The site on ornithine decarboxylase antizyme asks a binder to handle charge and grease side by side. An acidic helix runs beside hydrophobic side chains, a few basic residues and exposed backbone, and polar groups that become buried need partners to replace water. All structures and binding outcomes here are computational predictions, not assay measurements.

Target: MAMISNNVSNSSNFCSRGDSDALSGLVKQVSEEWCAHIPEKKTLALFLPHNQLSSKLSREHFVNLLEYCEDELGFNKVLACFNRDGLDAKQGIPRALRCIGFNVLAPEHFPSCLDKSKLFCMVYHI

Starting nanobody: QVQLQESGGGLVQPGGSLRLSCAASGFPLEFQRMSWVRQAPGEGREWVSTIRRLRGTTYYADSVEGRFTIARDNVKNTLYLLMDSLKSDDTAVYYCARTRKSGDGFIFDYWGQGTQVTVSS

The two are predicted to dock like this:
């Protein structure tokens, strides 16, 4: 938590937590390019590249990740976080996520360690 | 705007069957945990059954297991409760509800208006 709270602004630091558990493995099964952090209790934050094609992502692996978060970790929500630079939220992964029930995360609900000036975030309530 | 509308209730004899429907709009049922909850006259609400998102694992209260079946039609965006071997104790208003995790438990964040099931003696 503390390592992330002040350094997410430059994208290079949002993957500062290592691959030390089953959660990291499940995230990488969805995409090797995805990074995960826990910015607050019972919340998973996924950092996603905005130019990744949704057709390349495994629905089954994403379902496995969600079920693990719910069943094993007891999490309440998942955030999908994108760098705002160059993002077209009407296309690609953001559009695919809206279709499955993600909504735009209101600025007042951002975890304090995530920089709302540099990130576009969506939320899925488990 | 999320909306849930139950239908299919009615009067049925003991041992009879009914199929309840819950038409959903404003969100895809496939990606949500959905439940049936019932309320008998003068009683609190009682959880009946739940279906999980996507793979559709189903869960039942002990009182209805083996007699009731929860199902989902993703094309019609409709939740069903198939009730067989009905008993007088099943008389209640049946609600469909969207369920989500909150804290260490679950809450129902949207409810339908309910449909009455009456099992006559």
């Amino acid at each position: 938590m503390a390592m992330i709270s002040n350094n997410v602004s430059n994208s290079s630091n949002f993957c500062s937590r290592g691959d030390s558990d089953a959660l990291s493995g499940l995230v990488k099964q969805v995409s090797e390019e995805w990074c995960a952090h826990i910015p607050e209790k019972k919340t998973l934050a996924l950092f996603l590249p905005h130019n990744q094609l949704s057709s390349k992502l495994s629905r089954e692996h994403f379902v496995n990740l969600l079920e693990y978060c719910e069943d094993e970790l007891g999490f309440n929500k998942v955030l999908a976080c994108f760098n705002r630079d160059g993002l077209d939220a009407k296309q690609g992964i953001p559009r695919a996520l809206r279709c499955i029930g993600f909504n735009v995360l209101a600025p007042e609900h951002f975890p304090s360690c995530l920089d709302k000036s540099k990130l576009f975030c969506m939320v899925y309530h488990i | 705007q999320v909306q849930l509308q139950e239908s299919g209730g009615g009067l049925v004899q003991p041992g009879g069957s009914l199929r309840l429907s819950c038409a959903a709009s404003g969100f895809p049922l496939e990606f949500q945990r959905m439940s049936w909850v019932r309320q008998a006259p003068g009683e609190g609400r009682e959880w009946v059954s739940t279906i999980r998102r996507l793979r559709g694992t189903t869960y039942y209260a002990d009182s209805v297991e083996g007699r009731f079946t929860i199902a989902r039609d993703n094309v019609k965006n409709t939740l069903y409760l198939l009730m067989d071997s009905l008993k007088s104790d099943d008389t209640a208003v049946y609600y469909c509800a969207r369920t989500r995790k909150s804290g260490d438990g679950f809450i129902f964040d949207y409810w339908g208006q309910g449909t009455q099931v009456t099992v006559s003696s």

Numbering is sequential along each chain rather than by an antibody scheme. Replacements are always in the binder, and each variant is compared with the working design, the best so far.

## Position 106

F to Y at position 106, in CDR3, adds a hydroxyl to a ring that only grazes target E70. This renders the binder less potent in the prediction. No reliable pose emerges, so contacts cannot explain the loss.

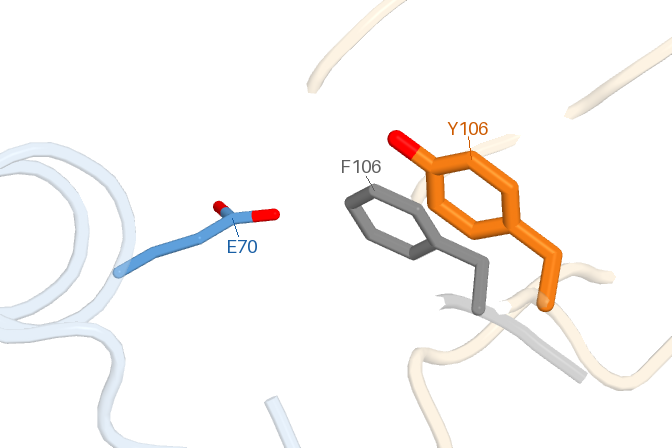
F to Y at position 106 near target E70, with the old side chain gray, the new one orange and the target blue. Here and below, any dashes link polar atoms that lie close in one sampled model; some don't hold up in repeat predictions, and the text doesn't count them.

## Positions 52, 54 and 103

This variant combines R to E at position 52, L to E at 54 and G to Q at 103. R52 forms salt bridges with target E70 and D71, L54 rests on target V63, and G103 skims target K42 and N76. The complex is predicted to form far less readily. It cannot be placed confidently, but repulsion between the new carboxylates and the acidic helix is plausible.

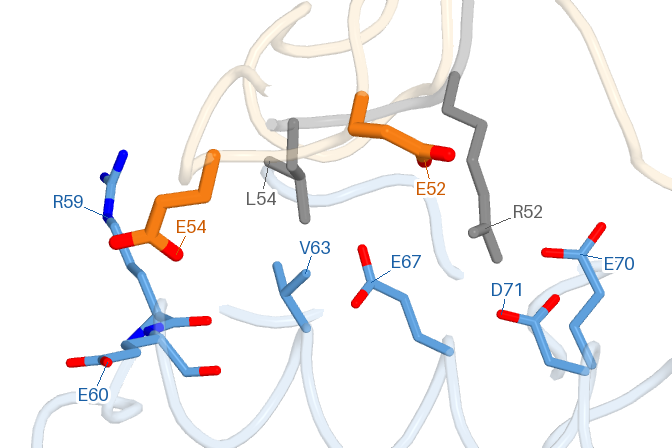
R to E at position 52 and L to E at 54, near target V63, E67, E70 and D71.

## Positions 33, 53 and 103

The replacements are R to H at position 33, R to M at 53 and G to Y at the marginal 103. Both arginines pair with target E70, and R53 also packs and hydrogen-bonds with target Y124. The variant is predicted to bind less strongly. Its pose is uncertain, though removing both charges may leave E70 poorly compensated.

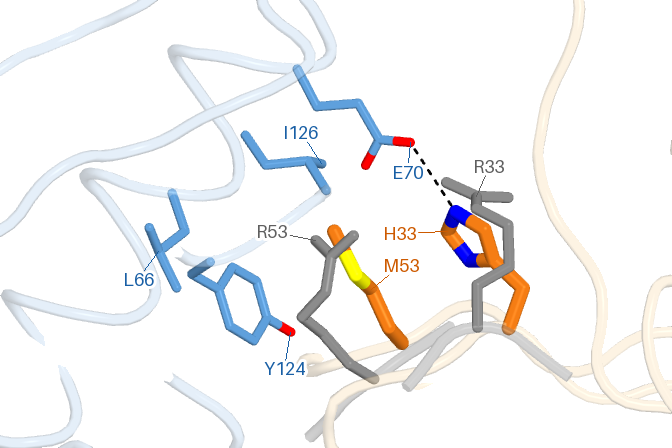
R to H at position 33 and R to M at 53, near target E70 and Y124.

## Position 31

F to H at position 31 alters a CDR1 residue that lies against target R59 and I100 and makes a backbone hydrogen bond to target Y124. The binder is expected to bind less tightly. No dependable pose results, but the smaller, more polar ring may cover I100 poorly.

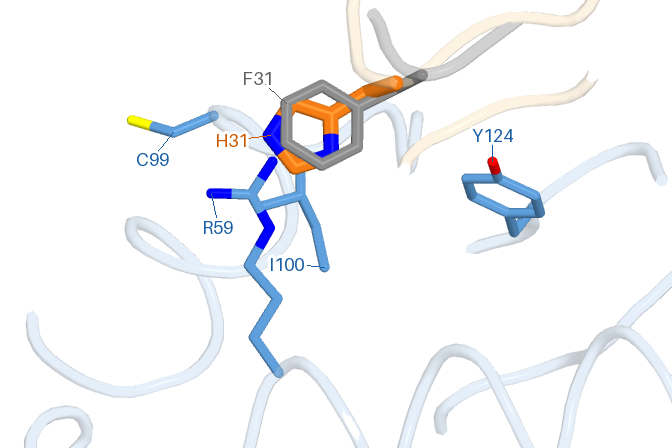
F to H at position 31, near target R59, C99, I100 and Y124.

## Positions 55, 100 and 103

R to H at position 55 comes with R to I at 100 and G to S at 103. R55 bridges target E60 and E67 and also contacts target V63 and N64, while binder R100 leans on target H125. Together the replacements lower predicted potency. The pose is unresolved, and losing R55's salt bridges is one possible cause.

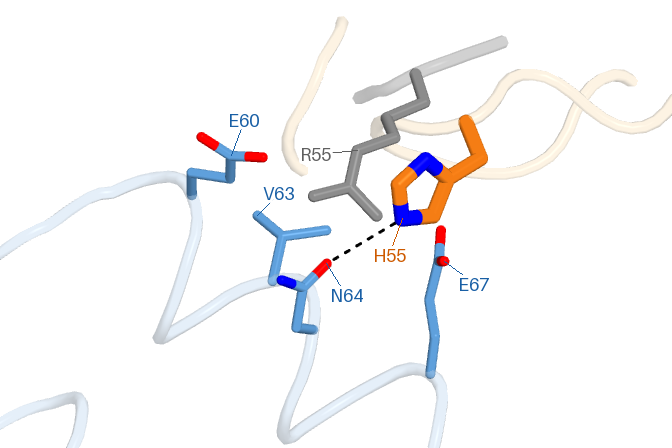
R to H at position 55, near target E60, V63, N64 and E67.

## Positions 52, 53 and 54

CDR2 receives R to Y at position 52, R to H at 53 and L to F at 54. The old residues supply salt bridges to target E70 and D71 and packing against target Y124 and V63. The modelled complex forms less readily and has no settled geometry. Lost positive charge may contribute, but no replacement can be singled out.

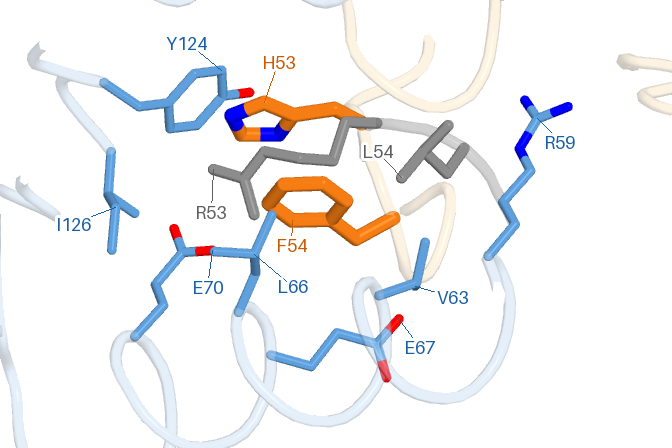
R to H at position 53 and L to F at 54, near target V63, L66, E70 and Y124.

## Positions 52, 100 and 101

R to Y at position 52 joins R to W at 100 and K to R at 101. R52 pairs with target E70 and D71, and R100 touches target H125. K101 lies along target E70, G74 and F75, bonding backbone to backbone with target I126. The variant is computed to bind less strongly, so the starting nanobody remains the working design. Without a trustworthy pose, losing R52's salt bridges is only a candidate explanation.

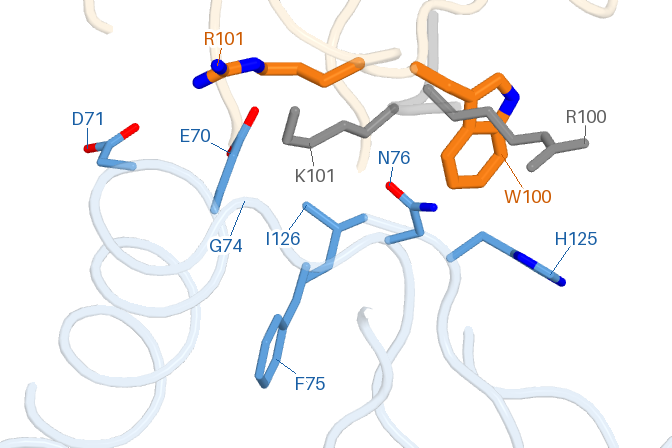
R to W at position 100 and K to R at 101, overlaid on the earlier design's pose near target G74, F75, H125 and I126.

## Position 101

K to R at position 101 is made alone, where lysine meets target E70, G74, F75 and I126. The binder is expected to bind more tightly, and this becomes the working design.

R101 keeps the backbone bond to I126 and adds hydrogen bonds to target N76 and the backbone of G74 and F75. Binder G103 also gains a backbone hydrogen bond to N76. Arginine's broad array of donors seems to suit this loop well enough to outweigh the nearby positive charge of target K42.

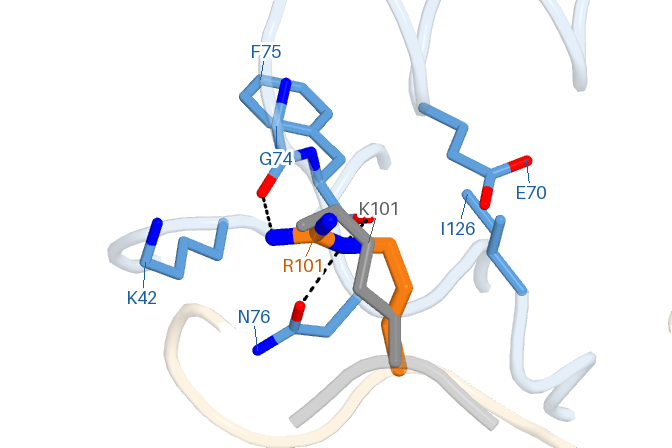
K to R at position 101, near target K42, G74, F75, N76 and I126.

## Positions 28, 31 and 103

The replacements are P to F at position 28, F to M at 31 and G to N at 103. P28 brushes target C99 and I100, F31 covers target R59 and I100, and G103 bonds to target N76. The three replacements render the binder neither more nor less potent in the model and are not kept.

F28 now meets target R59 and C99, M31 adds target V63, and N103 hydrogen-bonds to N76. Binder R101 gains a salt bridge to target E70 but releases target G74, so gains and losses may cancel.

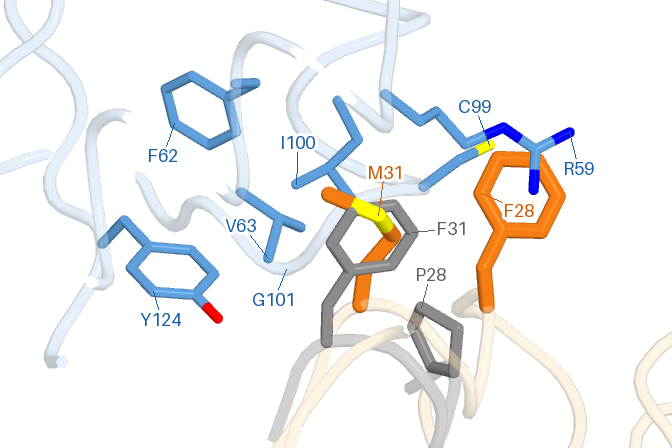
P to F at position 28 and F to M at 31, near target R59, V63, C99 and I100.

## Position 106 alongside R101

F to Y at position 106 is now made with R101 present, the old ring still scarcely reaching target E70. The complex is predicted to form more readily, and Y106 joins the working design.

Tyrosine packs against E70 and hydrogen-bonds to it, presumably through its hydroxyl. The same replacement hurt alongside K101, so its value evidently depends on position 101.

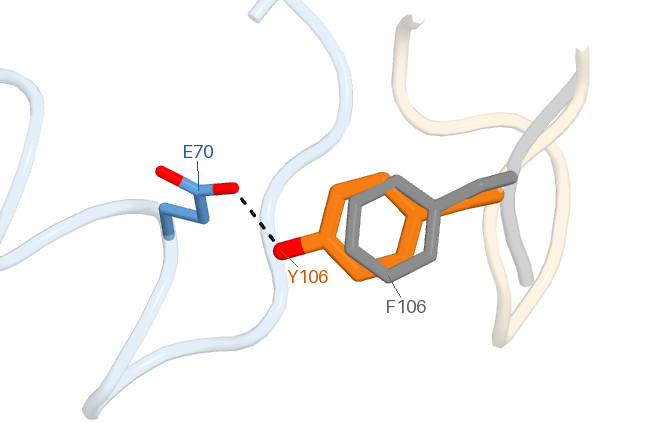
F to Y at position 106, beside target E70.

## Positions 33, 102 and 104

R to K at position 33 accompanies S to K at 102 and D to L at 104. R33 pairs with target E70 and D104 with target K42, while S102 grazes target N76. The variant is predicted to bind far less strongly and gives no credible pose. CDR3 loses an acid and gains a base, which may be unfavorable near K42, and lysine may not reproduce R33's geometry.

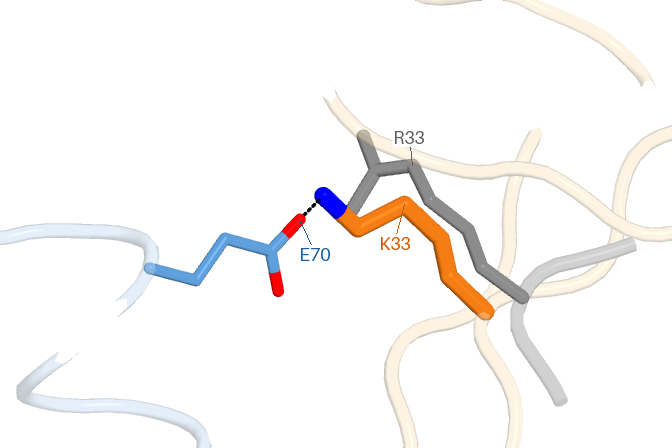
R to K at position 33, beside target E70.

## Positions 31, 53 and 54

This variant carries F to Y at position 31, R to P at 53 and L to F at 54. F31 rests on target I100 and L54 on target V63, while R53 pairs with target E70 and contacts target Y124 and I126. The binder is expected to bind far more tightly, and all three enter the working design.

Y31 covers target C99 and I100, and F54 spans target V63, L66 and I100. Binder R55 gains a salt bridge and hydrogen bond to target E60, while P53 hardly touches the target. Fuller hydrophobic packing, perhaps aided by proline stiffening CDR2, seems to outweigh losing R53's contacts. The credit belongs to the set, since F54 also appeared in a losing combination.

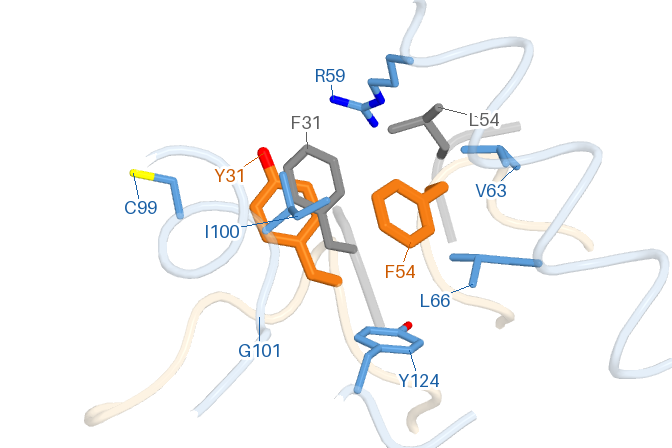
F to Y at position 31 and L to F at 54, near target V63, L66, C99 and I100.

## Tyrosine at position 54

F to Y at position 54 adds a hydroxyl to the ring covering target V63, L66 and I100. This renders the binder less potent in the prediction. Y54 packs against target R59, V63 and L66 and trades packing on I100 for a hydrogen bond to its backbone. That bond may not repay the cost of stripping water from the hydroxyl.

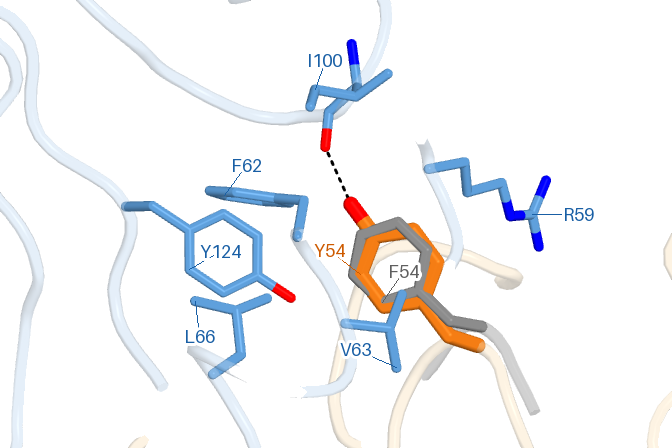
F to Y at position 54, near target R59, V63, L66 and I100.

## Valine at position 54

F to V at position 54 shrinks the side chain on that same hydrophobic patch. The complex is predicted to form less readily. V54 reaches only target V63, and binder Y31 loses target C99, suggesting that valine leaves the patch underfilled.

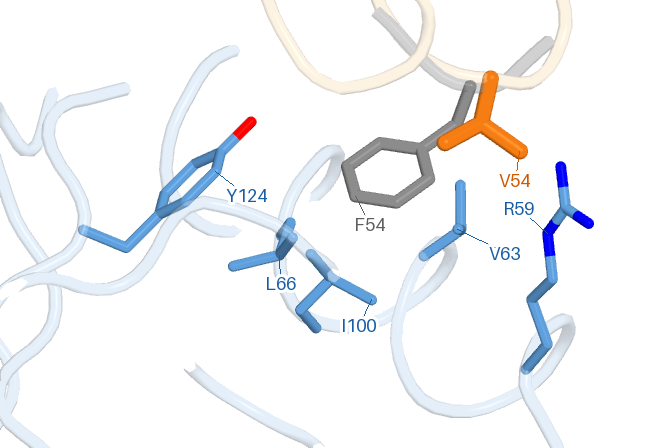
F to V at position 54, near target V63, L66 and I100.

## Tyrosine at position 101

R to Y at position 101 replaces the side chain that hydrogen-bonds to target G74, F75 and N76. The variant is computed to bind less strongly. Y101 packs against target E70 and I126 and keeps the backbone bond, but those loop bonds disappear. Binder D104 also loses its bridge to target K42, and Y106 its bond to E70, so arginine may help organize CDR3.

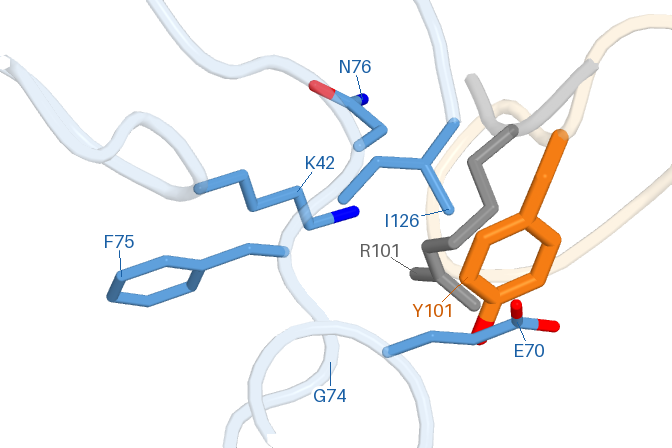
R to Y at position 101, near target E70, G74, F75, N76 and I126.

## Positions 30, 54 and 106

E to V at position 30 joins F to V at 54 and Y to W at 106. E30 pairs with target R59, F54 fills the hydrophobic patch, and Y106 bonds to target E70. The binder is expected to bind far less tightly. No firm pose is available, but weakening separate anchors together could explain the size of the loss.

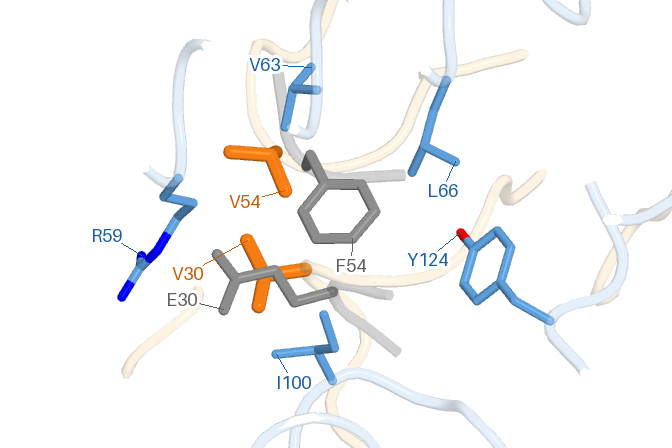
E to V at position 30 and F to V at 54, near target R59, V63, L66 and I100.

## Position 33

R to Y at position 33 replaces a salt-bridge partner of target E70 with a neutral ring. This renders the binder far less potent in the model. The pose is indeterminate, but the lost charge pair, the ring's bulk or both may be responsible.

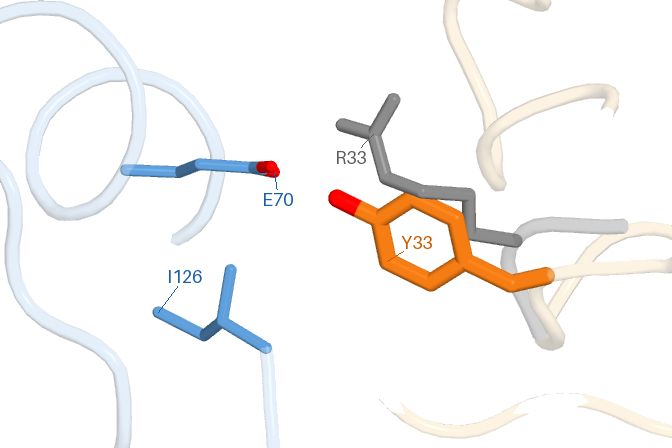
R to Y at position 33, near target E70 and I126.

## What the predictions favor

The best design carries Y31, P53, F54, R101 and Y106. Its interface is modelled with confidence, and it is predicted to bind far better than the starting nanobody.

Final sequence: QVQLQESGGGLVQPGGSLRLSCAASGFPLEYQRMSWVRQAPGEGREWVSTIRPFRGTTYYADSVEGRFTIARDNVKNTLYLLMDSLKSDDTAVYYCARTRRSGDGYIFDYWGQGTQVTVSS

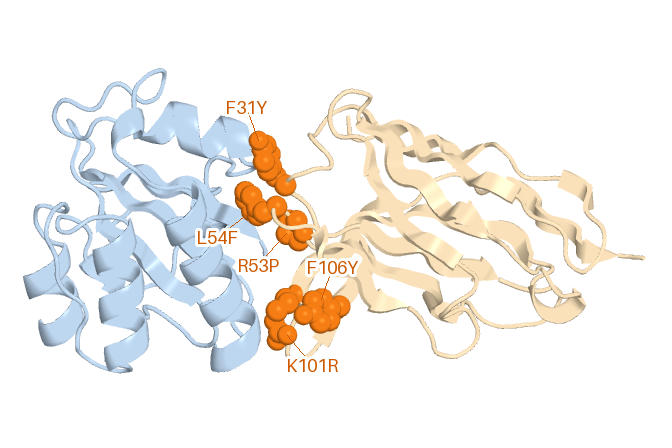
The whole final complex, with the target pale blue, the binder pale orange and the side chains that differ from the start as orange spheres.

The predictions favor binder arginines facing the acidic helix: R33 at target E70, R52 at E70 and D71, and R55 at E60 and E67. Every variant replacing one fares worse, though only R33 is tested alone. Binder E30 and D104 answer target R59 and K42 and seem worth keeping, on evidence from combined replacements.

The target's hydrophobic patch favors a large nonpolar ring at binder position 54, accompanied by Y31 and P53. The target loop from G74 to N76 favors arginine's hydrogen-bond donors at binder position 101, and with that in place, tyrosine at 106 helps, apparently by bonding to target E70.

The predictions argue against acids facing the helix, histidine at 31, tyrosine at 33 or 101, and a small or hydroxyl-bearing side chain at 54.